Client: The target is a CbrC family protein from Hujiaoplasma nucleasis, possibly just one domain of it. What chemical problem does the site pose for a nanobody?

Consultant: It mixes acidic side chains with oily and aromatic ones, across helices, strands and loops. A binder has to cover the nonpolar surface without burying charges that have no partner.

Client: Here is the target: MQKHFSTKKRYLTDDEKRKRAIEFNEFCLDIEKVDVEEFVKSDIFDETIELKCLDCGFQEEIDYDIVSECWDTFMSDYPVSYCLKCNTSDVVPLDVYNRLKK

And the starting nanobody: QVQLVEYGGGSVQAGGYLRLSCVASGSFFSLYILGWYRQAPGKERELVASINSNGSTEYADSVKGRFTISRDNAKNTVYLQMNSLKPEDTAVYYCAARRSPYSRNSYWGQGTQVTVSS

Predicted complex (target, then binder):
């Protein structure tokens, strides 16, 4: 892989998968609903990434699939988003933060 | 991450109207499915309205024709216009955001009280 940062994977238990599917179905449109027990049978993992704010140092773990969907790989080698704490600066992957603040 | 804050709750007489807003922070707001829930004393929380990333909406039967959900991605805001309010609409209203069943996060506001007196 050509990633300049690391992610962490954790496989979900059946109870975790069931709870997640039920909660999603209560919120989504009818056409978007998933079959709960088919979802539980699937082999699903959370992939997360540590992000850290360049200004205030706030650090958080967030779902990588959300980050990767918004990441334009032609524009940068790593994802960037707003800091939820300061709202005035960017959060970047922890590996990138460490490289930039060296 | 997304932080959600509800505004616009209050007290009105039956037949009145209120507009709730929910302001979000974070870079990924436009990808979220947004919804309004409510919970009255002694009752279970119920979905009131939802709106997905492309603007498609769904409503609980009890509010169809009276409530309208909308979103403004430029302002990171989702709205609930509540018309023809009834005492049965009295509840704490919560804003919520969710992306996908494959994501581990859902985000909720703290809620805002709506009281409709007869």
């Amino acid at each position: 892989m050509q990633k300049h940062f690391s992610t962490k994977k954790r496989y979900l238990t059946d109870d975790e998968k069931r709870k997640r599917a039920i909660e999603f179905n209560e919120f989504c449109l009818d056409i978007e609903k998933v079959d709960v027990e088919e979802f539980v049978k699937s082999d699903i993992f959370d992939e997360t990434i540590e992000l850290k704010c360049l200004d205030c140092g706030f650090q958080e773990e967030i779902d990588y699939d959300i980050v990767s969907e918004c990441w334009d790989t032609f524009m940068s080698d790593y994802p960037v988003s707003y800091c939820l704490k300061c709202n005035t600066s960017d959060v970047v992957p922890l590996d990138v933060y460490n490289r930039l603040k060296k | 991450q997304v932080q959600l804050v509800e505004y616009g709750g209050g007290s009105v007489q039956a037949g009145g109207y209120l507009r709730l807003s929910c302001v979000a922070s974070g870079s990924f707001f436009s990808l979220y499915i947004l919804g309004w829930y409510r919970q009255a004393p002694g009752k279970e929380r119920e979905l009131v309205a939802s709106i997905n990333s492309n603007g498609s909406t769904e409503y609980a039967d009890s509010v169809k024709g009276r409530f309208t959900i909308s979103r403004d991605n430029a302002k990171n805001t989702v709205y609930l216009q509540m018309n023809s309010l009834k005492p049965e609409d009295t509840a704490v209203y919560y804003c919520a955001a969710r992306r996908s069943p494959y994501s581990r996060n859902s985000y909720w506001g703290q809620g805002t009280q709506v009281t409709v007196s007869s």

Consultant: Numbering runs sequentially along each chain, not by an antibody scheme. Every structure and effect on binding here comes from computation rather than experiment.

Client: The first trial puts phenylalanine in place of both the nanobody's Ala96 and Tyr102, in CDR3. How does it fare?

Consultant: The starting design has no reliable placement on the target, so neither residue has known partners. The prediction is essentially unchanged, and the variant is just as unsettled. The start remains the running best.

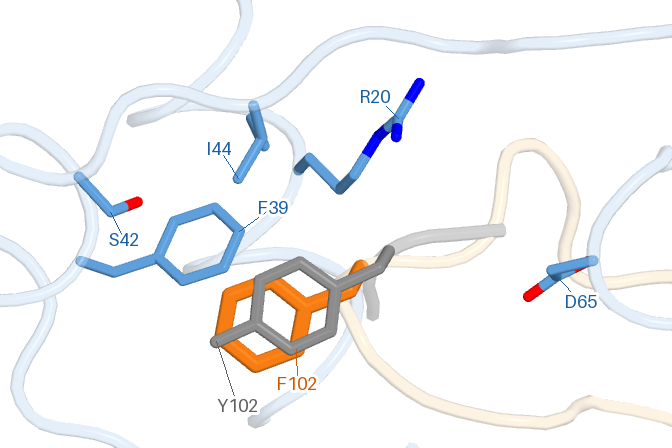
Phenylalanine in place of Tyr102 near target Phe39, Ser42 and Ile44, with the old side chain gray, the new one orange and target residues blue. Each close-up shows one of several predicted models, with close polar atoms joined by dashes; the text follows the consensus of the predictions, so the two can differ.

Client: What about arginine in place of Tyr102 and tyrosine in place of Arg104?

Consultant: Neither CDR3 residue has established contacts. The exchange brings no predicted gain or loss. It moves a charge along the loop without settling the binding mode.

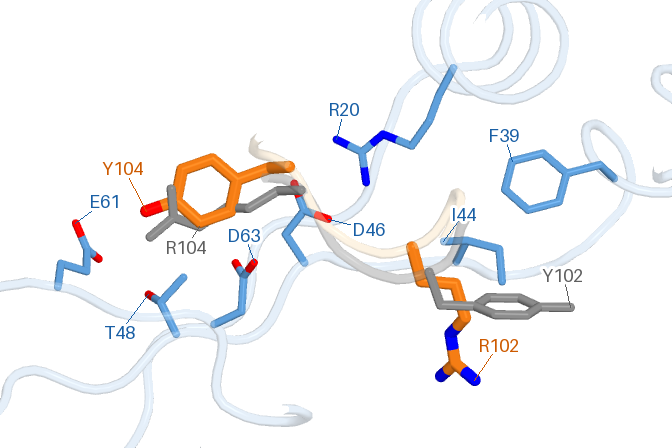
Arginine in place of Tyr102 and tyrosine in place of Arg104, with target Phe39, Glu61 and Asp63.

Client: And methionine in place of Gly35 in CDR1, with arginine in place of Ser50 in CDR2?

Consultant: Both are small residues with no assignable partners. The variant underperforms in silico and still has no dependable placement. The added bulk may crowd the nanobody, but no contacts show that.

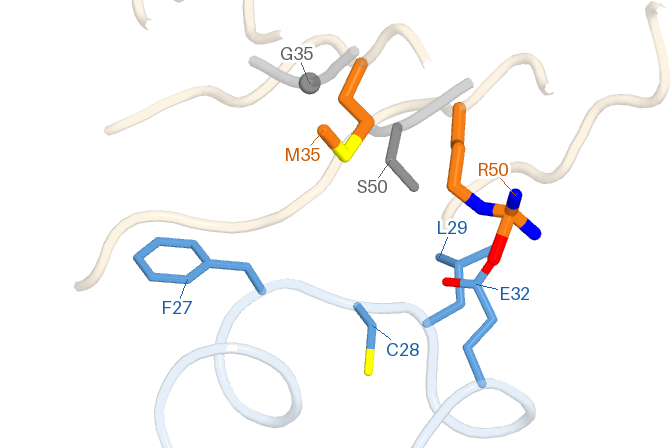
Methionine in place of Gly35 and arginine in place of Ser50, with target Phe27, Cys28 and Leu29.

Client: Suppose we have arginine in place of Leu34 in CDR1 and glycine in place of Pro101 in CDR3?

Consultant: What those two touch is unknown. The result is a predicted loss, with the complex still unresolved. Glycine loosens a loop that proline restrains, though the new charge could equally be responsible.

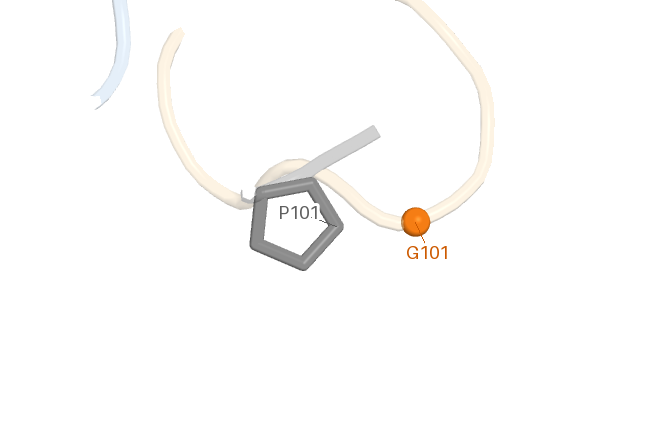
Glycine in place of Pro101, with the old binder laid onto the new pose and no target residue near enough to draw.

Client: How about alanine in place of Gly35 and histidine in place of Asn105?

Consultant: Asn105, in CDR3, is as unplaced as Gly35. This variant comes out level with the start in silico, and no credible interface appears.

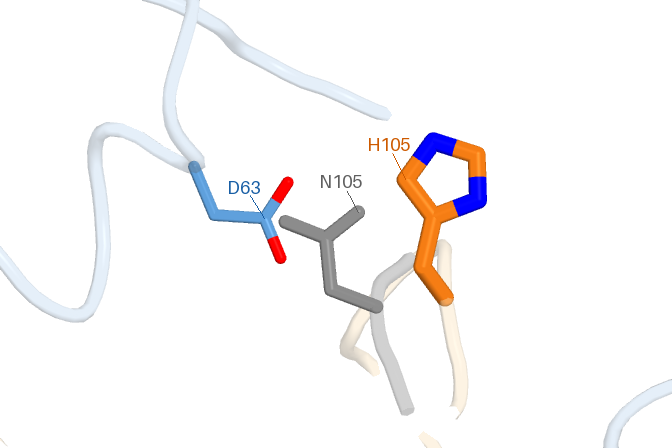
Histidine in place of Asn105, with target Asp63.

Client: Serine in place of Thr57 in CDR2, with leucine in place of Asn105?

Consultant: Neither has a defined partner, and the prediction hardly moves. The placement stays uncertain, so this says little about what either position prefers.

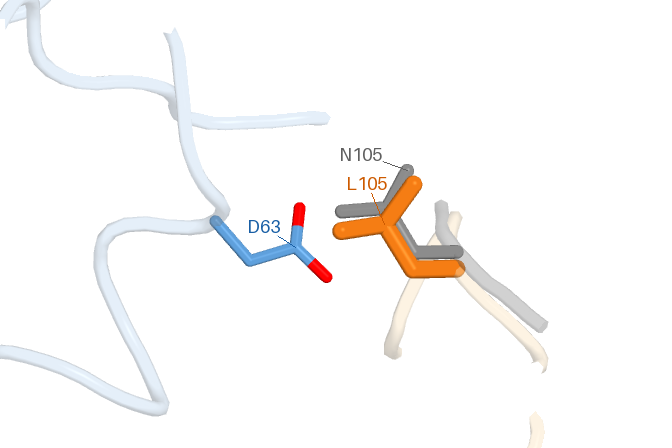
Leucine in place of Asn105, shown with target Asp63.

Client: What of aspartate in place of Gly35 and asparagine in place of Tyr102?

Consultant: Their contacts are likewise undefined. The pair underperforms the start in silico and finds no stable position. An extra acid facing an acidic target, or the missing ring, might explain it, but contacts offer no evidence.

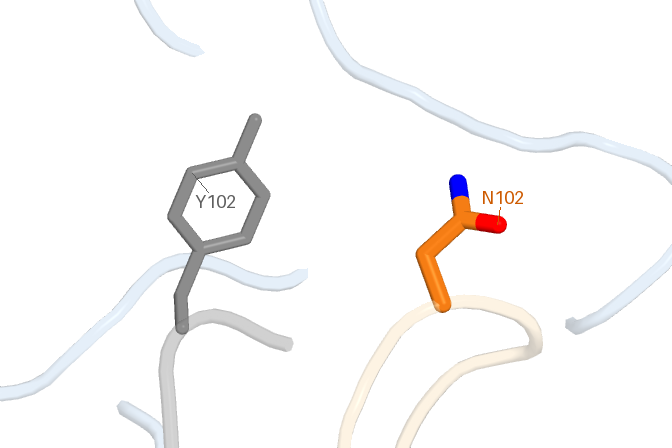
Asparagine in place of Tyr102, with the old binder laid onto the new pose and no target residue within drawing range.

Client: What does tyrosine in place of Arg99 do?

Consultant: This CDR3 arginine has no identifiable partner. The mutation gives a predicted gain and becomes the running best. The nanobody now takes a definite position, with Tyr99 resting against Asp65 and Ile66 on a target helix. A flat ring probably covers the isoleucine better than a flexible, charged side chain does.

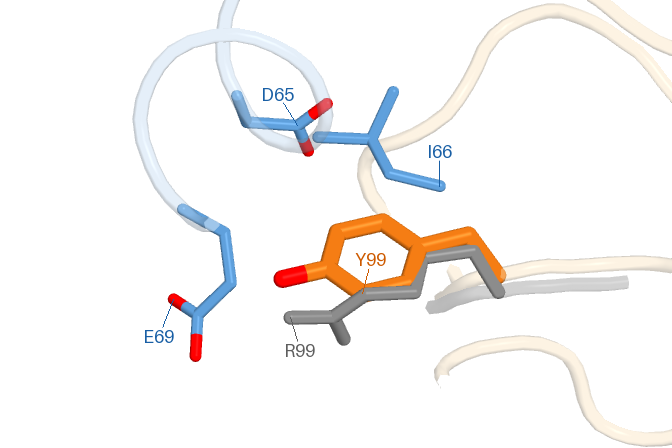
Tyrosine in place of Arg99, with target Asp65, Ile66 and Glu69.

Client: On that design, arginine in place of Leu31 and tyrosine in place of Pro101?

Consultant: Leu31, in CDR1, lies against the target's Ile66, Glu69 and Cys70, while Pro101 meets its Phe24 and Phe39. The predicted loss is large, and the defined binding mode disappears. Proline's compact ring may fit those phenylalanines where tyrosine cannot, or arginine may disturb the helix contact. The trial cannot separate the two.

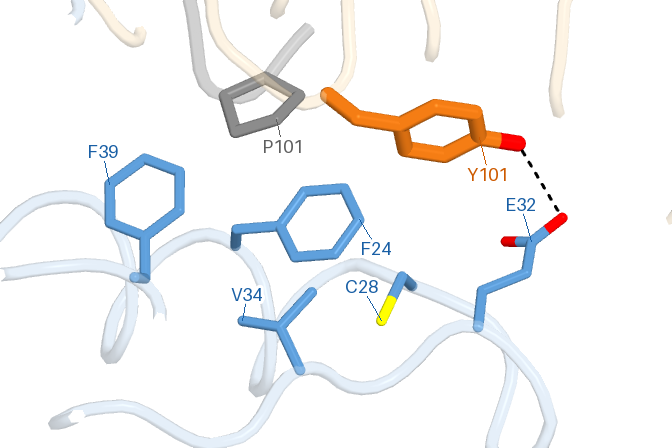
Tyrosine in place of Pro101, with target Phe24, Val34 and Phe39.

Client: And methionine in place of Leu31, alone?

Consultant: Starting from the same leucine contacts, the design holds even in silico, so the running best stays. Methionine also reaches Ile66, Glu69 and Cys70, apparently doing the same job.

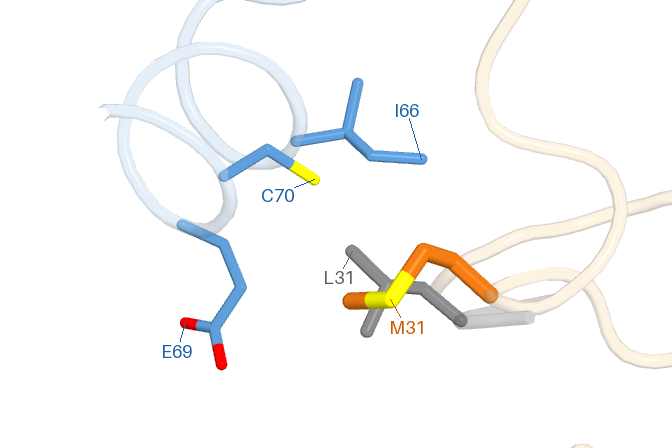
Methionine in place of Leu31, with target Ile66, Glu69 and Cys70.

Client: What happens with arginine in place of Phe28?

Consultant: That CDR1 ring nestles among the target's Ile62, Ile66, Val67 and Cys70. The variant underperforms in silico and can no longer be placed reliably. Although the target is acidic overall, this patch is nonpolar and probably a poor home for a charge.

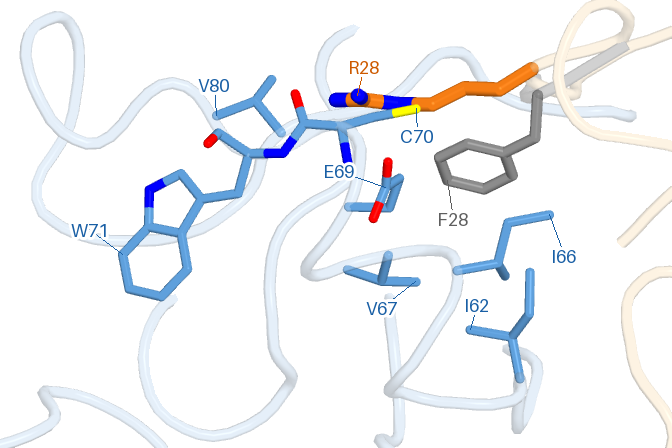
Arginine in place of Phe28, laid onto the earlier design's pose, with target Ile62, Ile66, Val67 and Cys70.

Client: Now arginine in place of Ser103 and serine in place of Arg104?

Consultant: In CDR3, Ser103 only grazes the target's Arg20, Asp63 and Asp65. Arg104 forms salt bridges with Glu61 and Asp63, makes hydrogen bonds to both, and leans on Asp46 and Thr48. The swap yields a large predicted gain and becomes the running best.

The nanobody shifts. Arg103 hydrogen-bonds to the backbone of the target's Asp43, lies along Phe45 and Asp65, and pairs backbone to backbone with Glu47. Ser104 touches Asp63, and its backbone bonds to Arg20. Elsewhere, the nanobody's Gln1 trades target Glu60 and Ile62 for a backbone pairing with Glu61, and its Ser27 switches from target Tyr82 to Glu60. A better fit along the target's strands may outweigh the lost salt bridges, though neither mutation can be credited alone.

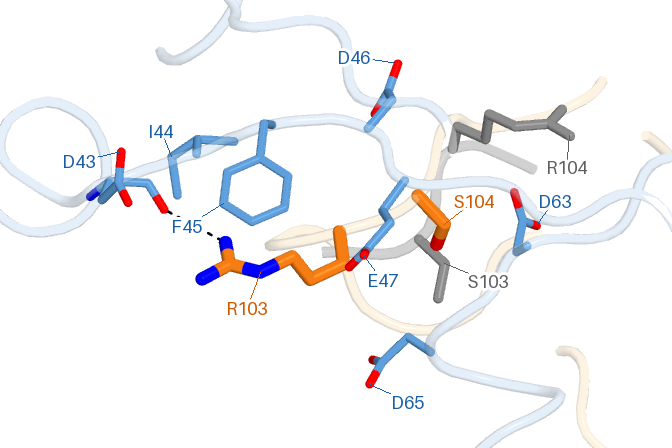
Arginine in place of Ser103 and serine in place of Arg104, with target Asp43, Phe45, Glu47 and Asp63.

Client: With those carried forward, what about glutamate in place of Gly35?

Consultant: The glycine just brushes the target's Phe27. A predicted loss follows. Glutamate gains no real contact, while the nanobody's Ala96 loses target Phe27 and its Tyr37 loses target Glu26. Space may be tight here, which would fit the earlier pairs: alanine was tolerated, while methionine and aspartate accompanied losses.

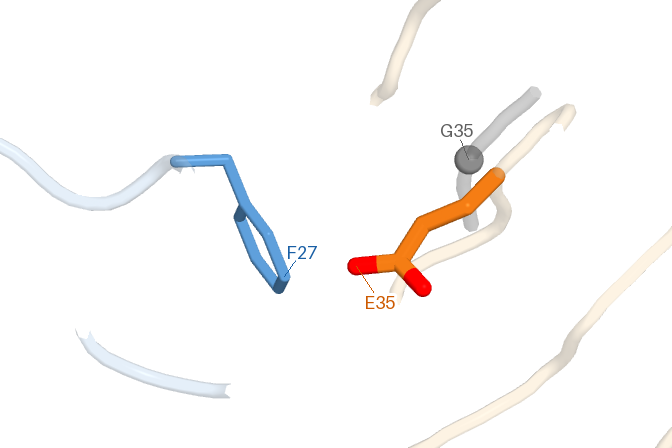
Glutamate in place of Gly35, with target Phe27.

Client: And valine in place of both Ala96 and Ser100?

Consultant: Ala96 sits against the target's Phe27, and Ser100, also in CDR3, hydrogen-bonds to its Asp65. This variant underperforms by a wide margin in silico, leaving no trustworthy placement. Valine cannot make serine's side-chain hydrogen bond, and its branching might crowd either position. Which matters more is unresolved.

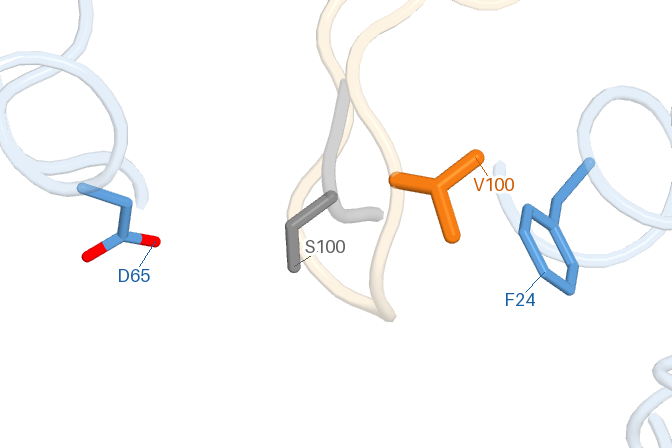
Valine in place of Ser100, with target Phe24 and Asp65.

Client: How about asparagine in place of Leu31 and valine in place of Leu34?

Consultant: Since the shift, Leu31 touches only the target's Ile66, and Leu34 has no lasting target contact. The pair outperforms the running best in silico and replaces it. Asn31 still touches Ile66, and Val34 stays clear of the target, so their own contacts do not explain the gain.

Elsewhere, Phe28 picks up target Ser81 and Tyr102 picks up target Ser42. Tyr37 loses target Glu26, and Asn105 loses hydrogen bonds to target Arg20 and Asp46. The loops may simply settle differently.

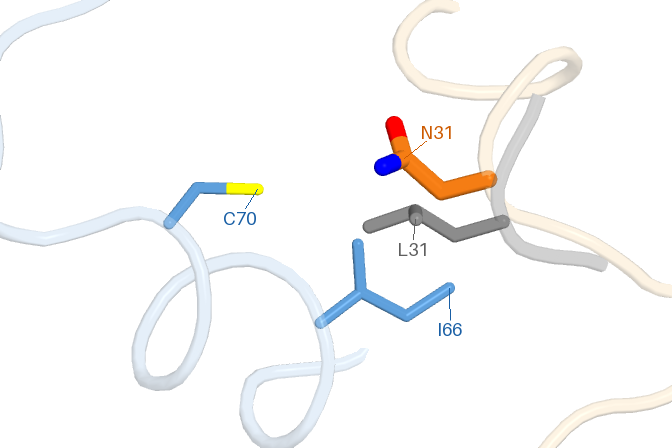
Asparagine in place of Leu31, with target Ile66 and Cys70.

Client: What about isoleucine in place of Phe28 and alanine in place of Arg98?

Consultant: Phe28 contacts the target's Ile62, Ile66, Val67, Cys70 and Ser81. Arg98, in CDR3, lies against its Phe24 and Phe27. The outcome is a large predicted loss, with no dependable binding mode left. Both replacements are smaller, so they probably leave nonpolar surface uncovered, though their shares are unknown.

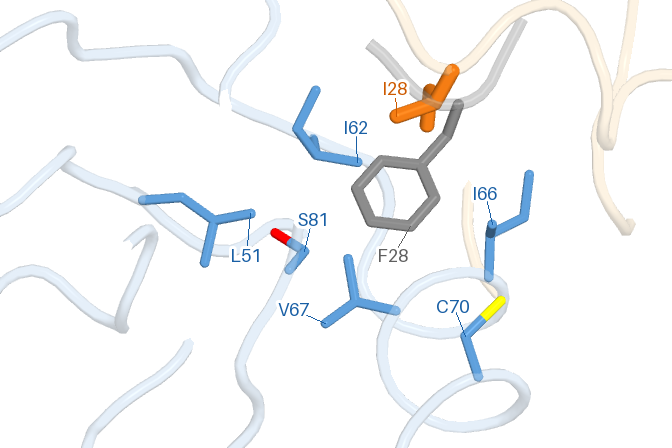
Isoleucine in place of Phe28, laid onto the earlier design's pose, with target Ile62, Ile66, Val67 and Cys70.

Client: Which design comes out best overall?

Consultant: The one carrying Asn31, Val34, Tyr99, Arg103 and Ser104. It far outperforms the start in silico, with moderate confidence in its modelled interface.

Its sequence is: QVQLVEYGGGSVQAGGYLRLSCVASGSFFSNYIVGWYRQAPGKERELVASINSNGSTEYADSVKGRFTISRDNAKNTVYLQMNSLKPEDTAVYYCAARYSPYRSNSYWGQGTQVTVSS

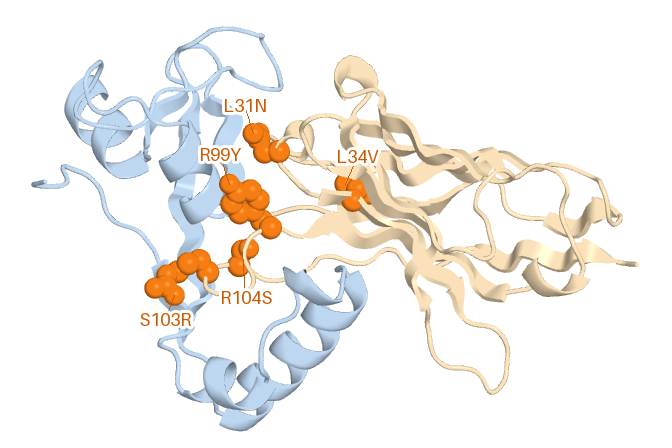
The whole final complex, with the target pale blue, the binder pale orange and side chains that differ from the start as orange spheres.

Client: So what does this target want from a binder?

Consultant: The predictions favor aromatic cover for the target's helix around Ile66. The binder's Phe28 fills the nonpolar patch there, and its Tyr99 covers Ile66 while hydrogen-bonding to Glu69. Position 31 need not be oily.

Against the target's Phe24, Phe27 and Phe39, they favor keeping compact Ala96 and Pro101 alongside the long Arg98, although those were only changed in pairs. The binder's Tyr37, Tyr102 and Trp108 add rings to that surface.

Along the target's strands, they favor backbone pairing, from binder Tyr102 to Phe45 and from Arg103 to Glu47, with a small serine at 104. The target's acids mostly take hydrogen bonds, such as those from binder Tyr32 and Tyr107 to Asp63, while framework Arg45 forms a salt bridge with Glu26.

They disfavor a charge at binder position 28, anything large or acidic at 35, and, more tentatively, losing the hydroxyl at 100. Above all, they argue against adding arginine just because the target is acidic: where it sits appears to matter more than its charge.